# Antibody mutations against ribonuclease P protein

The target is the ribonuclease P protein component from Bacteria candidate phyla, possibly one domain of it.

Target sequence: MSRSQGKFKINKKDIIRNKNEIKDLFLNGNRFIYSNLTIIYKPDGEPGVGFFASKKLKGAVKRNRVKRILREAYRMNKEVFMGFKVIFYAQSLLDAEEVLKAFQAFKKGVRNGK

Starting antibody Fv, numbered sequentially along each chain: VH: QVQLVQSGAEVKKPGASVKVSCKASGYTGTRYVISWVRQAPGQGLEWMGVIYYNDYTEYAQKLQGRVTMTTDTSTSTAYMELRSLRSDDTAVYYCARDETNPFDVWGQGTTVTVSS VL: DIQMTQSPSSLSASVGDRVTITCRASEDIILVVSWYQQKPGKAPKLLIYADSRLHTGVPSRFSGSGSGTDFTLTISSLQPEDFATYYCQQVLGAITFGQGTKLEIK

Backbone model:
């Protein structure tokens, strides 16, 4: 299959792949640390999401697995990041429970602080 | 211009605790994310942890279990408490604003001396 | 945690010299390296962030470069006020600093 056909899709236009957009988030965004996950975020009227994994995760299988877990958690919880462009950077394997805890921490620490 | 002003020097015995304050002044309505960094005499900089809004924290693994960071938003003040002090905790302790420009604003430092 | 290994540990140079200080990261990183200047008895001062971006008010003789694991701070023409200790820092996850480079007058 050339495209994912999941139940809830991330709009293709919302995926941040452009090097300049990634650079913009690193230059103009803030960092939120939760254990081995870093969330880089910036206020923006348009949604945007990027998924990264450390090269210390040996092999493409592990990196793709953690990216998929992050992608699925984002897709099901987009409201947590409403009003932001975000990059998720995983420095280790993370399971879905850990990722959801990180999302709740972000909601409390960033969104609910207004 | 934002400034971070820290509490004064402390002398402690091994086993005691210390709590350092870091008050933001010149604040213009945005909340600040605060990191804490220490520097032992003649040594480099060591990150201790970060505190976000609503007291969410992440601590350096080495200090997990001995450090607590809190904020008081009504006074724009961050606190760092280090417990079970040892002689190698002797250092200058800094708070720093941790925003888009990492650590663009630093407190003046608080000297903590742990001596028997 | 990502370790930053800084070299040299100390360096002697003259006013007007070009100076280069390097940091090596324990894994590939991008856009997360900062450089600080610290004078005795003072807090560090941000010079460079995001590998190569000059912080507001920092003289243009300071520059940062690098990619992958190798990062460099360059001072193109040393001034008397540049004699200090310099630290690199990475900010991806748990923050770590290089060990410092003391830059002394020759």

All structures and binding outcomes here are computed predictions, untested by experiment.

## Light Arg53→Ile and Leu92→Phe

Which word fits this candidate's predicted binding: stronger or weaker?

Prediction: Far weaker than the start. Light Arg53 originally rests against target Leu27, while light Leu92 contacts target Thr38 and Tyr89 and hydrogen-bonds through its backbone to target Gln91. The candidate has no reliable pose, and neither mutation can be blamed alone.

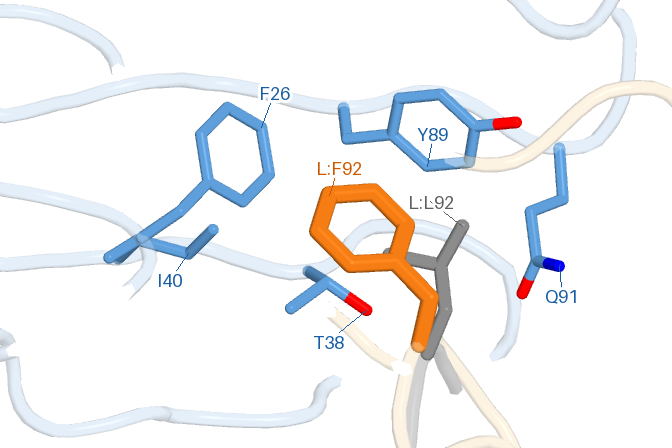
Light Leu92→Phe near target Thr38, Tyr89 and Gln91, with the old side chain gray, the new orange and target residues blue. Here and below, any dashes link polar atoms that lie close in one sampled model; the text follows the consensus of the predictions, so the two can differ.

## Heavy Arg31→Glu and light Leu92→Gln

Are these mutations bad news for binding?

Prediction: Yes, very bad news. Heavy Arg31, which touches target Gly113, reverses its charge, and light Leu92 turns polar beside target Tyr89. Either could matter, but the modelled complex is too uncertain to tell.

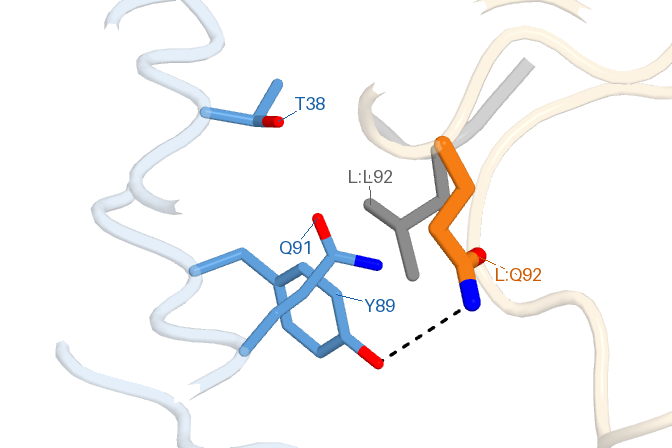
Light Leu92→Gln with target Thr38, Tyr89 and Gln91.

## Heavy Tyr53→Trp

Does this candidate gain or lose affinity relative to the best design so far?

Prediction: It loses a great deal. Heavy Tyr53 lies against target Asn112 and Gly113, near the target's C-terminus. The larger indole may fit poorly there, though no dependable pose confirms this.

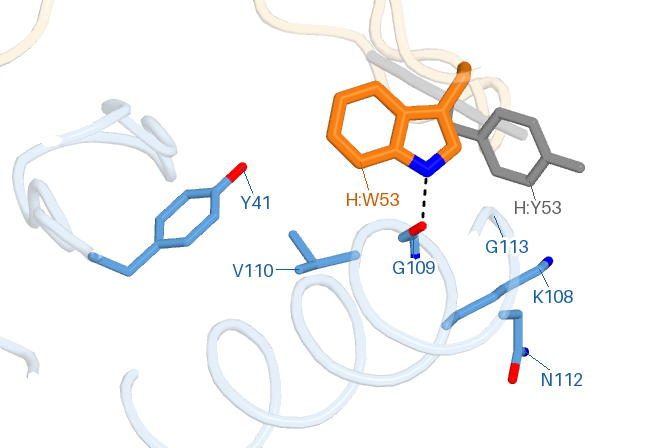
Heavy Tyr53→Trp with target Gly109, Asn112 and Gly113.

## Heavy Tyr52→Met and light Leu92→Arg

Could this pair weaken the interaction?

Prediction: Yes, it likely weakens it severely, leaving the binder's placement uncertain. Heavy Tyr52 contacts target Phe32 and hydrogen-bonds to the strand backbone at target Arg31 and Ile33. Methionine lacks both ring and hydroxyl, while arginine brings charge to a position that held a hydrophobic contact.

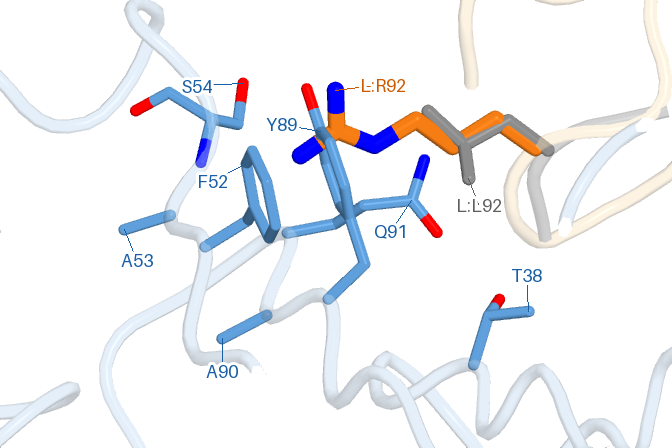
Light Leu92→Arg, overlaid on the earlier pose, near target Thr38 and Tyr89.

## Heavy Thr100→Ser, light Ala50→Phe and light Gly93→Asn

Is binding stronger or weaker with these mutations?

Prediction: Much weaker. Beforehand, heavy Thr100 touches target Asn28 and its backbone bonds to target Asn30. Light Ala50 meets target Leu27, and the light Gly93 backbone bonds to target Thr38. Added bulk may crowd the light-chain sites, but no trustworthy structure emerges.

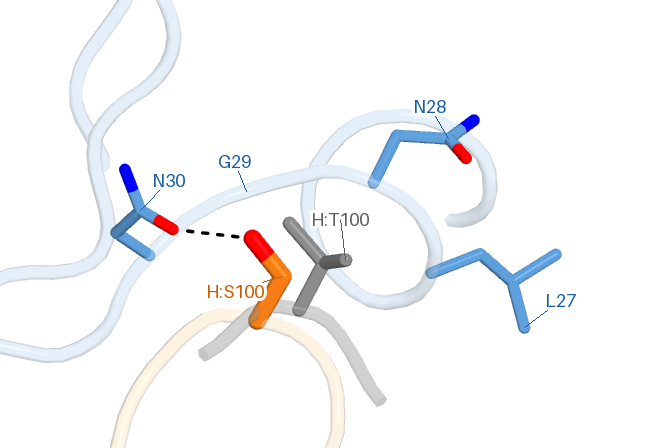
Heavy Thr100→Ser with target Asn28, Gly29 and Asn30.

## Heavy Tyr52→Glu and Glu58→Trp

Does this combination spell trouble for binding?

Prediction: Yes, serious trouble. Heavy Glu58 lies along target Ile33 and Tyr34 and bonds to the target Ser35 backbone, next to the stretch held by heavy Tyr52. Replacing both plausibly releases that strand, although the new contacts are unresolved.

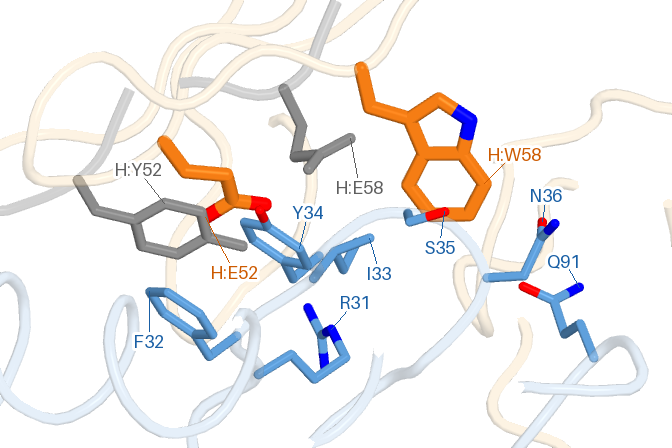
Heavy Glu58→Trp and Tyr52→Glu along target Arg31 through Asn36.

## Heavy Tyr52→His and light Asp28→Gly

Is affinity gained or lost here?

Prediction: Lost, by a wide margin. Histidine offers a shorter reach than tyrosine toward the target backbone, and glycine cannot keep the salt bridge from light Asp28 to target Lys55. Both are possible causes, with no credible pose to check them against.

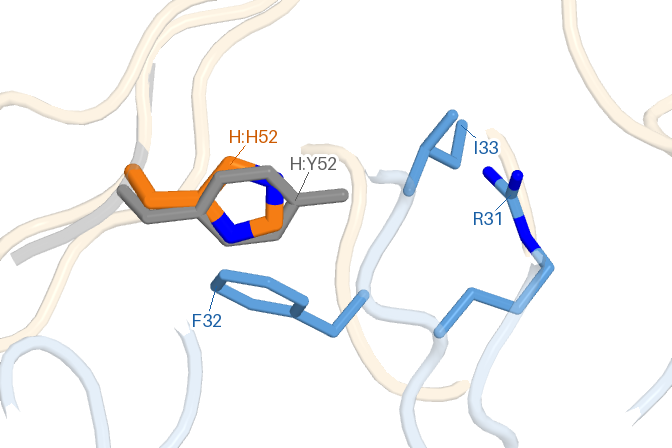
Heavy Tyr52→His with target Arg31, Phe32 and Ile33.

## Heavy Tyr56→Phe, heavy Glu99→Trp and light Leu31→Val

Might these mutations loosen the interaction?

Prediction: Yes, probably greatly. In the starting design, heavy Tyr56 nestles against target Phe32, Tyr34 and Ala105, heavy Glu99 grazes target Asn30 and Arg31, and light Leu31 meets target Lys23 and Phe26. The candidate cannot be placed reliably, so the cause stays open.

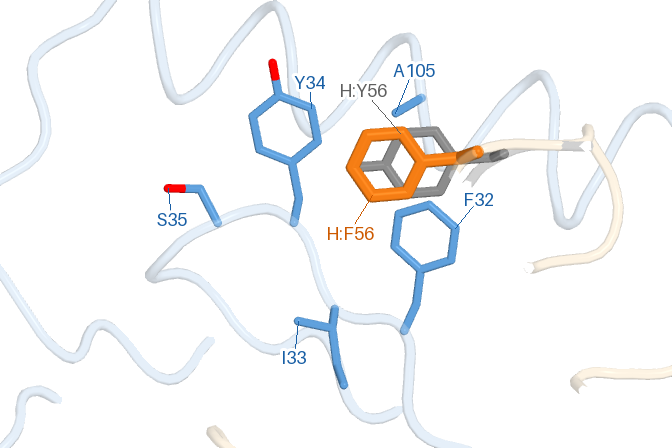
Heavy Tyr56→Phe, overlaid on the earlier pose, near target Phe32, Tyr34 and Ala105.

## Heavy Tyr53→Trp and Asn54→Ile

Stronger or weaker: how should this candidate bind?

Prediction: Weaker, so the start remains the best design so far. Heavy Asn54 hydrogen-bonds to the target Lys108 backbone, which an isoleucine side chain cannot do. The setback is smaller than with the tryptophan alone, but the uncertain poses do not explain why.

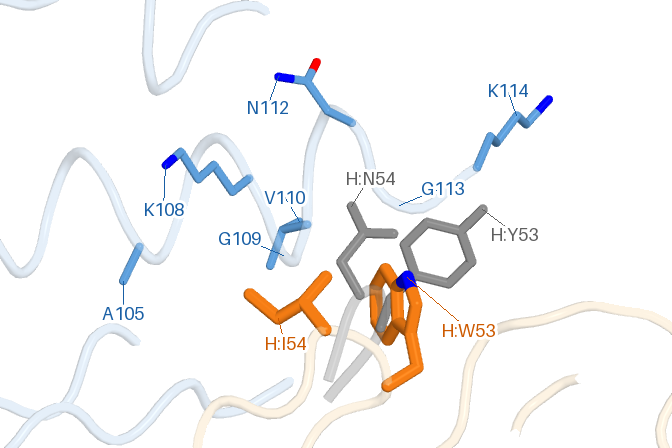
Heavy Tyr53→Trp and Asn54→Ile with target Lys108, Asn112 and Gly113.

## Light Leu31→Ile

Is this mutation bad news for binding?

Prediction: No, it is good news, and it carries forward. The leucine touches target Lys23 and Phe26, whereas isoleucine makes no consistent contact. Nearby, light Ile29 gains contact with target Phe52, and light Glu27 trades contact with target Lys56 for a hydrogen bond to the target Lys55 backbone. The beta-branched side chain may help indirectly by reshaping CDR-L1.

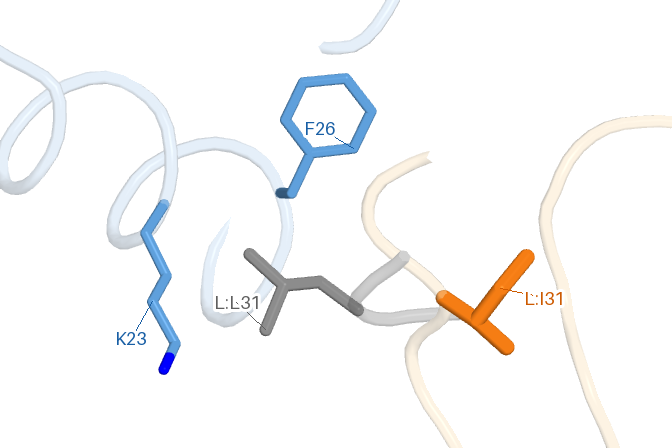
Light Leu31→Ile with target Lys23 and Phe26.

## Heavy Tyr53→Pro and Thr100→Gly

Does affinity rise or fall against the best design so far?

Prediction: It falls, and the pair is dropped. Heavy Tyr53 now touches target Gly109 and Gly113, and proline keeps only the latter. Heavy Thr100 skims target Asn30 and Arg31, and glycine only Asn30. The salt bridge from heavy Asp98 to target Arg31 also disappears, perhaps because glycine loosens CDR-H3.

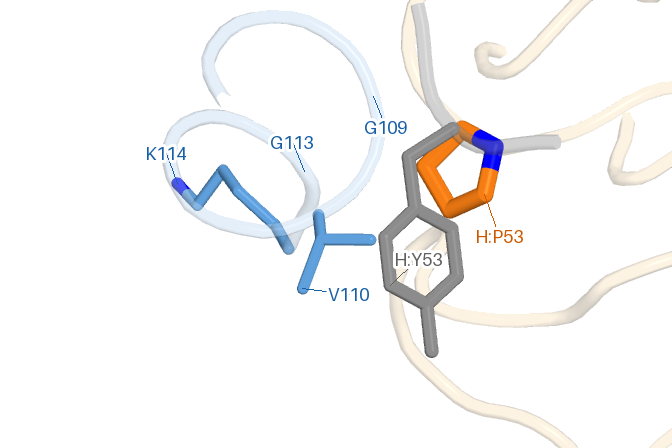
Heavy Tyr53→Pro with target Gly109 and Gly113.

## Heavy Asn101→Pro, light Val33→Leu and light Arg53→Tyr

Could these mutations weaken the interaction?

Prediction: Unlikely; they should strengthen it, and all are kept. Light Tyr53 replaces arginine's hydrogen bond to target Asn28 with packing against target Lys23 and Leu27, whose aliphatic carbons plausibly suit a ring. Heavy Pro101 gives up asparagine's bond and contact with target Arg31, while light position 33 has no lasting target contact before or after.

Elsewhere, heavy Thr100 gains hydrogen bonds to target Gly29 and Asn30, heavy Arg31 stops packing against target Gly113, and the earlier shifts at light Glu27 and Ile29 reverse. No single mutation can claim the benefit.

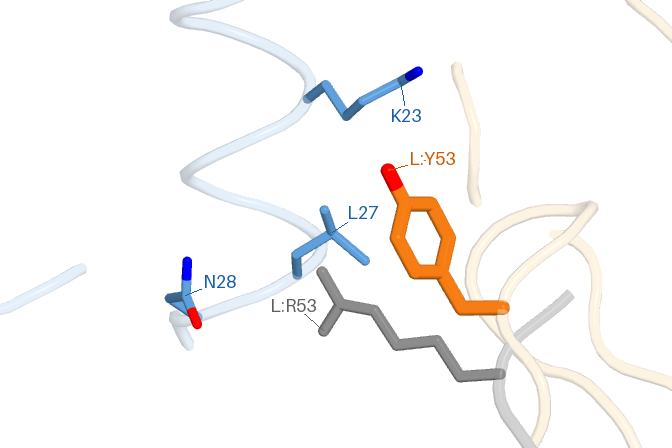
Light Arg53→Tyr with target Lys23, Leu27 and Asn28.

## Light Leu92→Tyr

Which describes this candidate's binding: stronger or weaker?

Prediction: Far weaker, so leucine stays. It sits against target Thr38 and Tyr89, whereas tyrosine only brushes target Thr38 and Gln91. Light Gly93 gains a backbone bond to target Gln91, but heavy Asn54 loses its packing with target Lys108. This isolated mutation suggests that leucine's shape suits this strand surface.

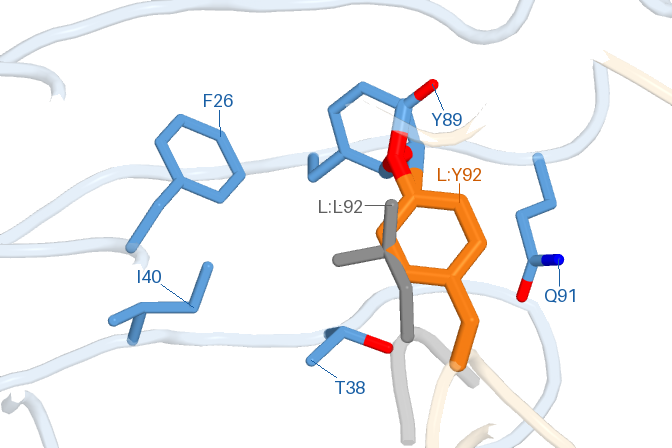
Light Leu92→Tyr with target Thr38, Tyr89 and Gln91.

## Heavy Tyr52→Gly and light Val91→Arg

Would this pair be bad for binding?

Prediction: Yes, very bad, with no convincing pose. Glycine removes the side chain that meets target Phe32 and the Ile33 backbone. Light Val91 touches target Arg31, so arginine there may also bring like charges together.

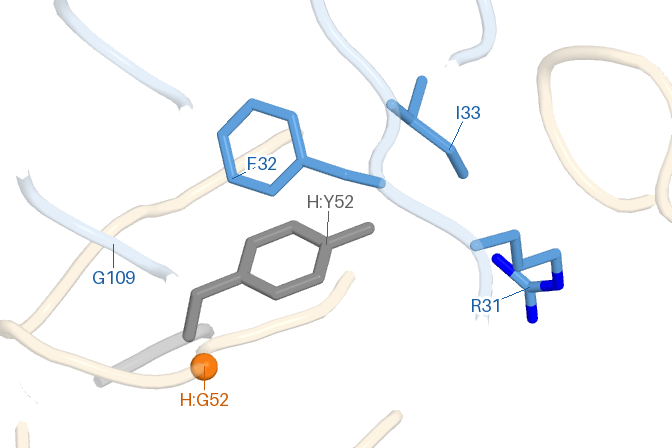
Heavy Tyr52→Gly, overlaid on the earlier pose, near target Phe32 and Ile33.

## Heavy Tyr52→Arg, heavy Asp98→Ala and light Leu92→Val

Does this candidate gain or lose affinity?

Prediction: It loses heavily and is discarded. The mutations remove the ring beside target Phe32, delete the acid paired with target Arg31, and shorten the side chain reaching target Thr38 and Tyr89. Any could contribute, and the resulting arrangement is unclear.

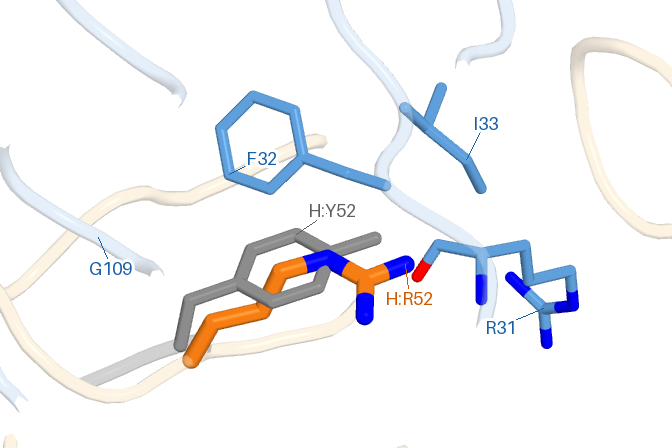
Heavy Tyr52→Arg, overlaid on the earlier pose, near target Arg31, Phe32 and Ile33.

## Heavy Arg31→Ser and light Val32→Leu

Might this pair weaken the interaction?

Prediction: Unlikely; it should strengthen it greatly, and both mutations carry forward. Heavy Ser31 gives up arginine's hydrogen bond to the target Gly113 backbone. Light Leu32 touches target Phe26 as valine does, perhaps more snugly given its longer reach. At target Thr38, a backbone bond from light Leu92 replaces one from light Gly93, and that leucine's packing there is lost. These modest shifts neither explain the size of the gain nor single out a mutation.

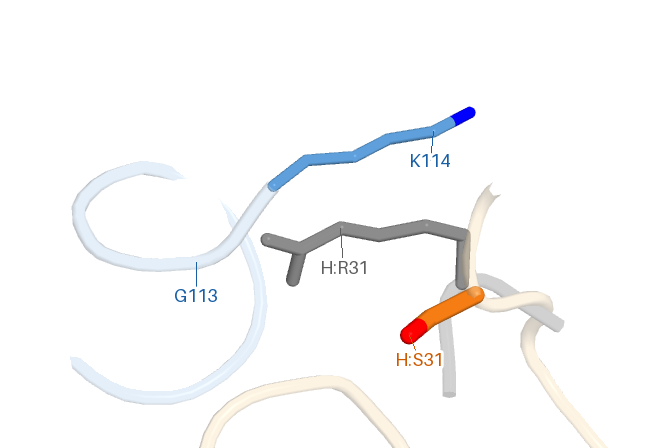
Heavy Arg31→Ser with target Gly113 and Lys114.

## Heavy Glu99→Asn, heavy Thr100→Gly and light Ile30→Leu

Is this candidate's binding stronger or weaker?

Prediction: Weaker, so none is kept. Heavy Glu99 bonds through its backbone to target Arg31, while asparagine merely grazes target Asn30. Heavy Gly100 makes backbone bonds to target Asn30 and Arg31 but lacks threonine's contacts with target Asn28 and Gly29. Light position 30 meets target Phe26 and Tyr89 either way.

Target Arg31 gains contact with heavy Pro102 but loses its bond to light Val91, and heavy Tyr53 leaves target Lys114. A rearranged CDR-H3 is a plausible cause.

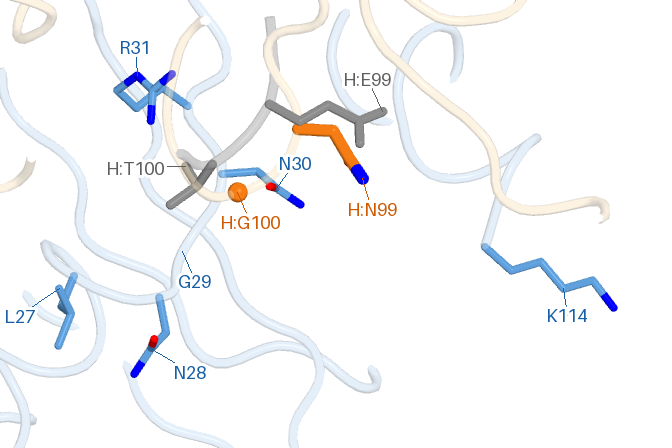
Heavy Thr100→Gly and Glu99→Asn with target Asn28 through Arg31.

## Heavy Pro102→Trp

Is this mutation bad news for binding?

Prediction: Yes, very bad news. Proline only skims target Arg31. Tryptophan adds a hydrogen bond to the target Leu27 backbone, and heavy Tyr53 gains contact with target Val110. However, heavy Glu99 loses its bond to target Arg31, and heavy Thr100 loses bonds to target Gly29 and Asn30. Proline probably supports the loop shape those bonds need.

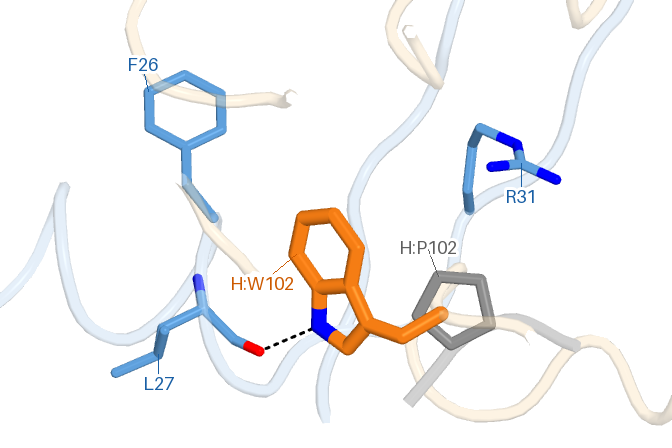
Heavy Pro102→Trp with target Phe26, Leu27 and Arg31.

## The resulting design and what the target wants

The best design overall combines heavy Arg31→Ser and Asn101→Pro with light Leu31→Ile, Val32→Leu, Val33→Leu and Arg53→Tyr. Its interface is confidently modelled, and its predicted binding is far better than the start's.

Final sequence: VH: QVQLVQSGAEVKKPGASVKVSCKASGYTGTSYVISWVRQAPGQGLEWMGVIYYNDYTEYAQKLQGRVTMTTDTSTSTAYMELRSLRSDDTAVYYCARDETPPFDVWGQGTTVTVSS VL: DIQMTQSPSSLSASVGDRVTITCRASEDIIILLSWYQQKPGKAPKLLIYADSYLHTGVPSRFSGSGSGTDFTLTISSLQPEDFATYYCQQVLGAITFGQGTKLEIK

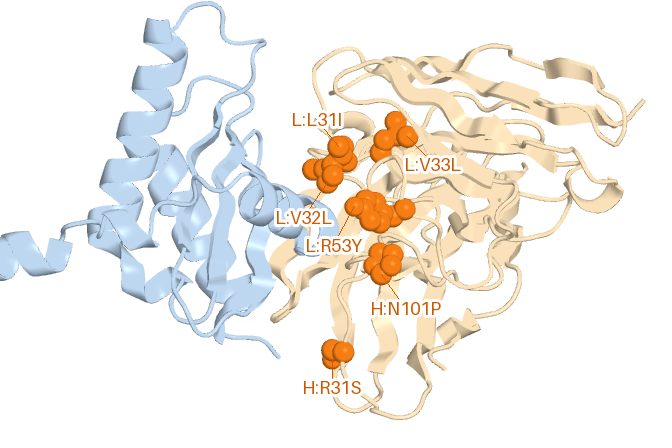
The final complex, with the target pale blue, the binder pale orange and side chains that differ from the start as orange spheres.

The predictions favor aromatic packing and backbone hydrogen bonds along target Phe32 to Ser35, supplied by heavy Tyr52, Tyr56 and Glu58. Heavy Tyr53 and a polar Asn54 hold the target's C-terminal helix and tail. Target Arg31 pairs with acidic heavy Asp98, while heavy Thr100 bonds to the preceding turn, apparently supported by heavy Pro102.

On the light chain, they favor aliphatic side chains at positions 30 to 32 around target Phe26, tyrosines at 49 and 53 with a small Ala50 around target Leu27, valine at 91 against target Arg31, and leucine at 92 against target Tyr89. Acidic light Glu27 and Asp28 complement target Lys56 and Lys55.

The clearest things to avoid are tryptophan at heavy 53 or 102 and tyrosine at light 92, each predicted to be very costly alone. Every candidate replacing heavy Tyr52 also fares far worse, though always alongside other mutations.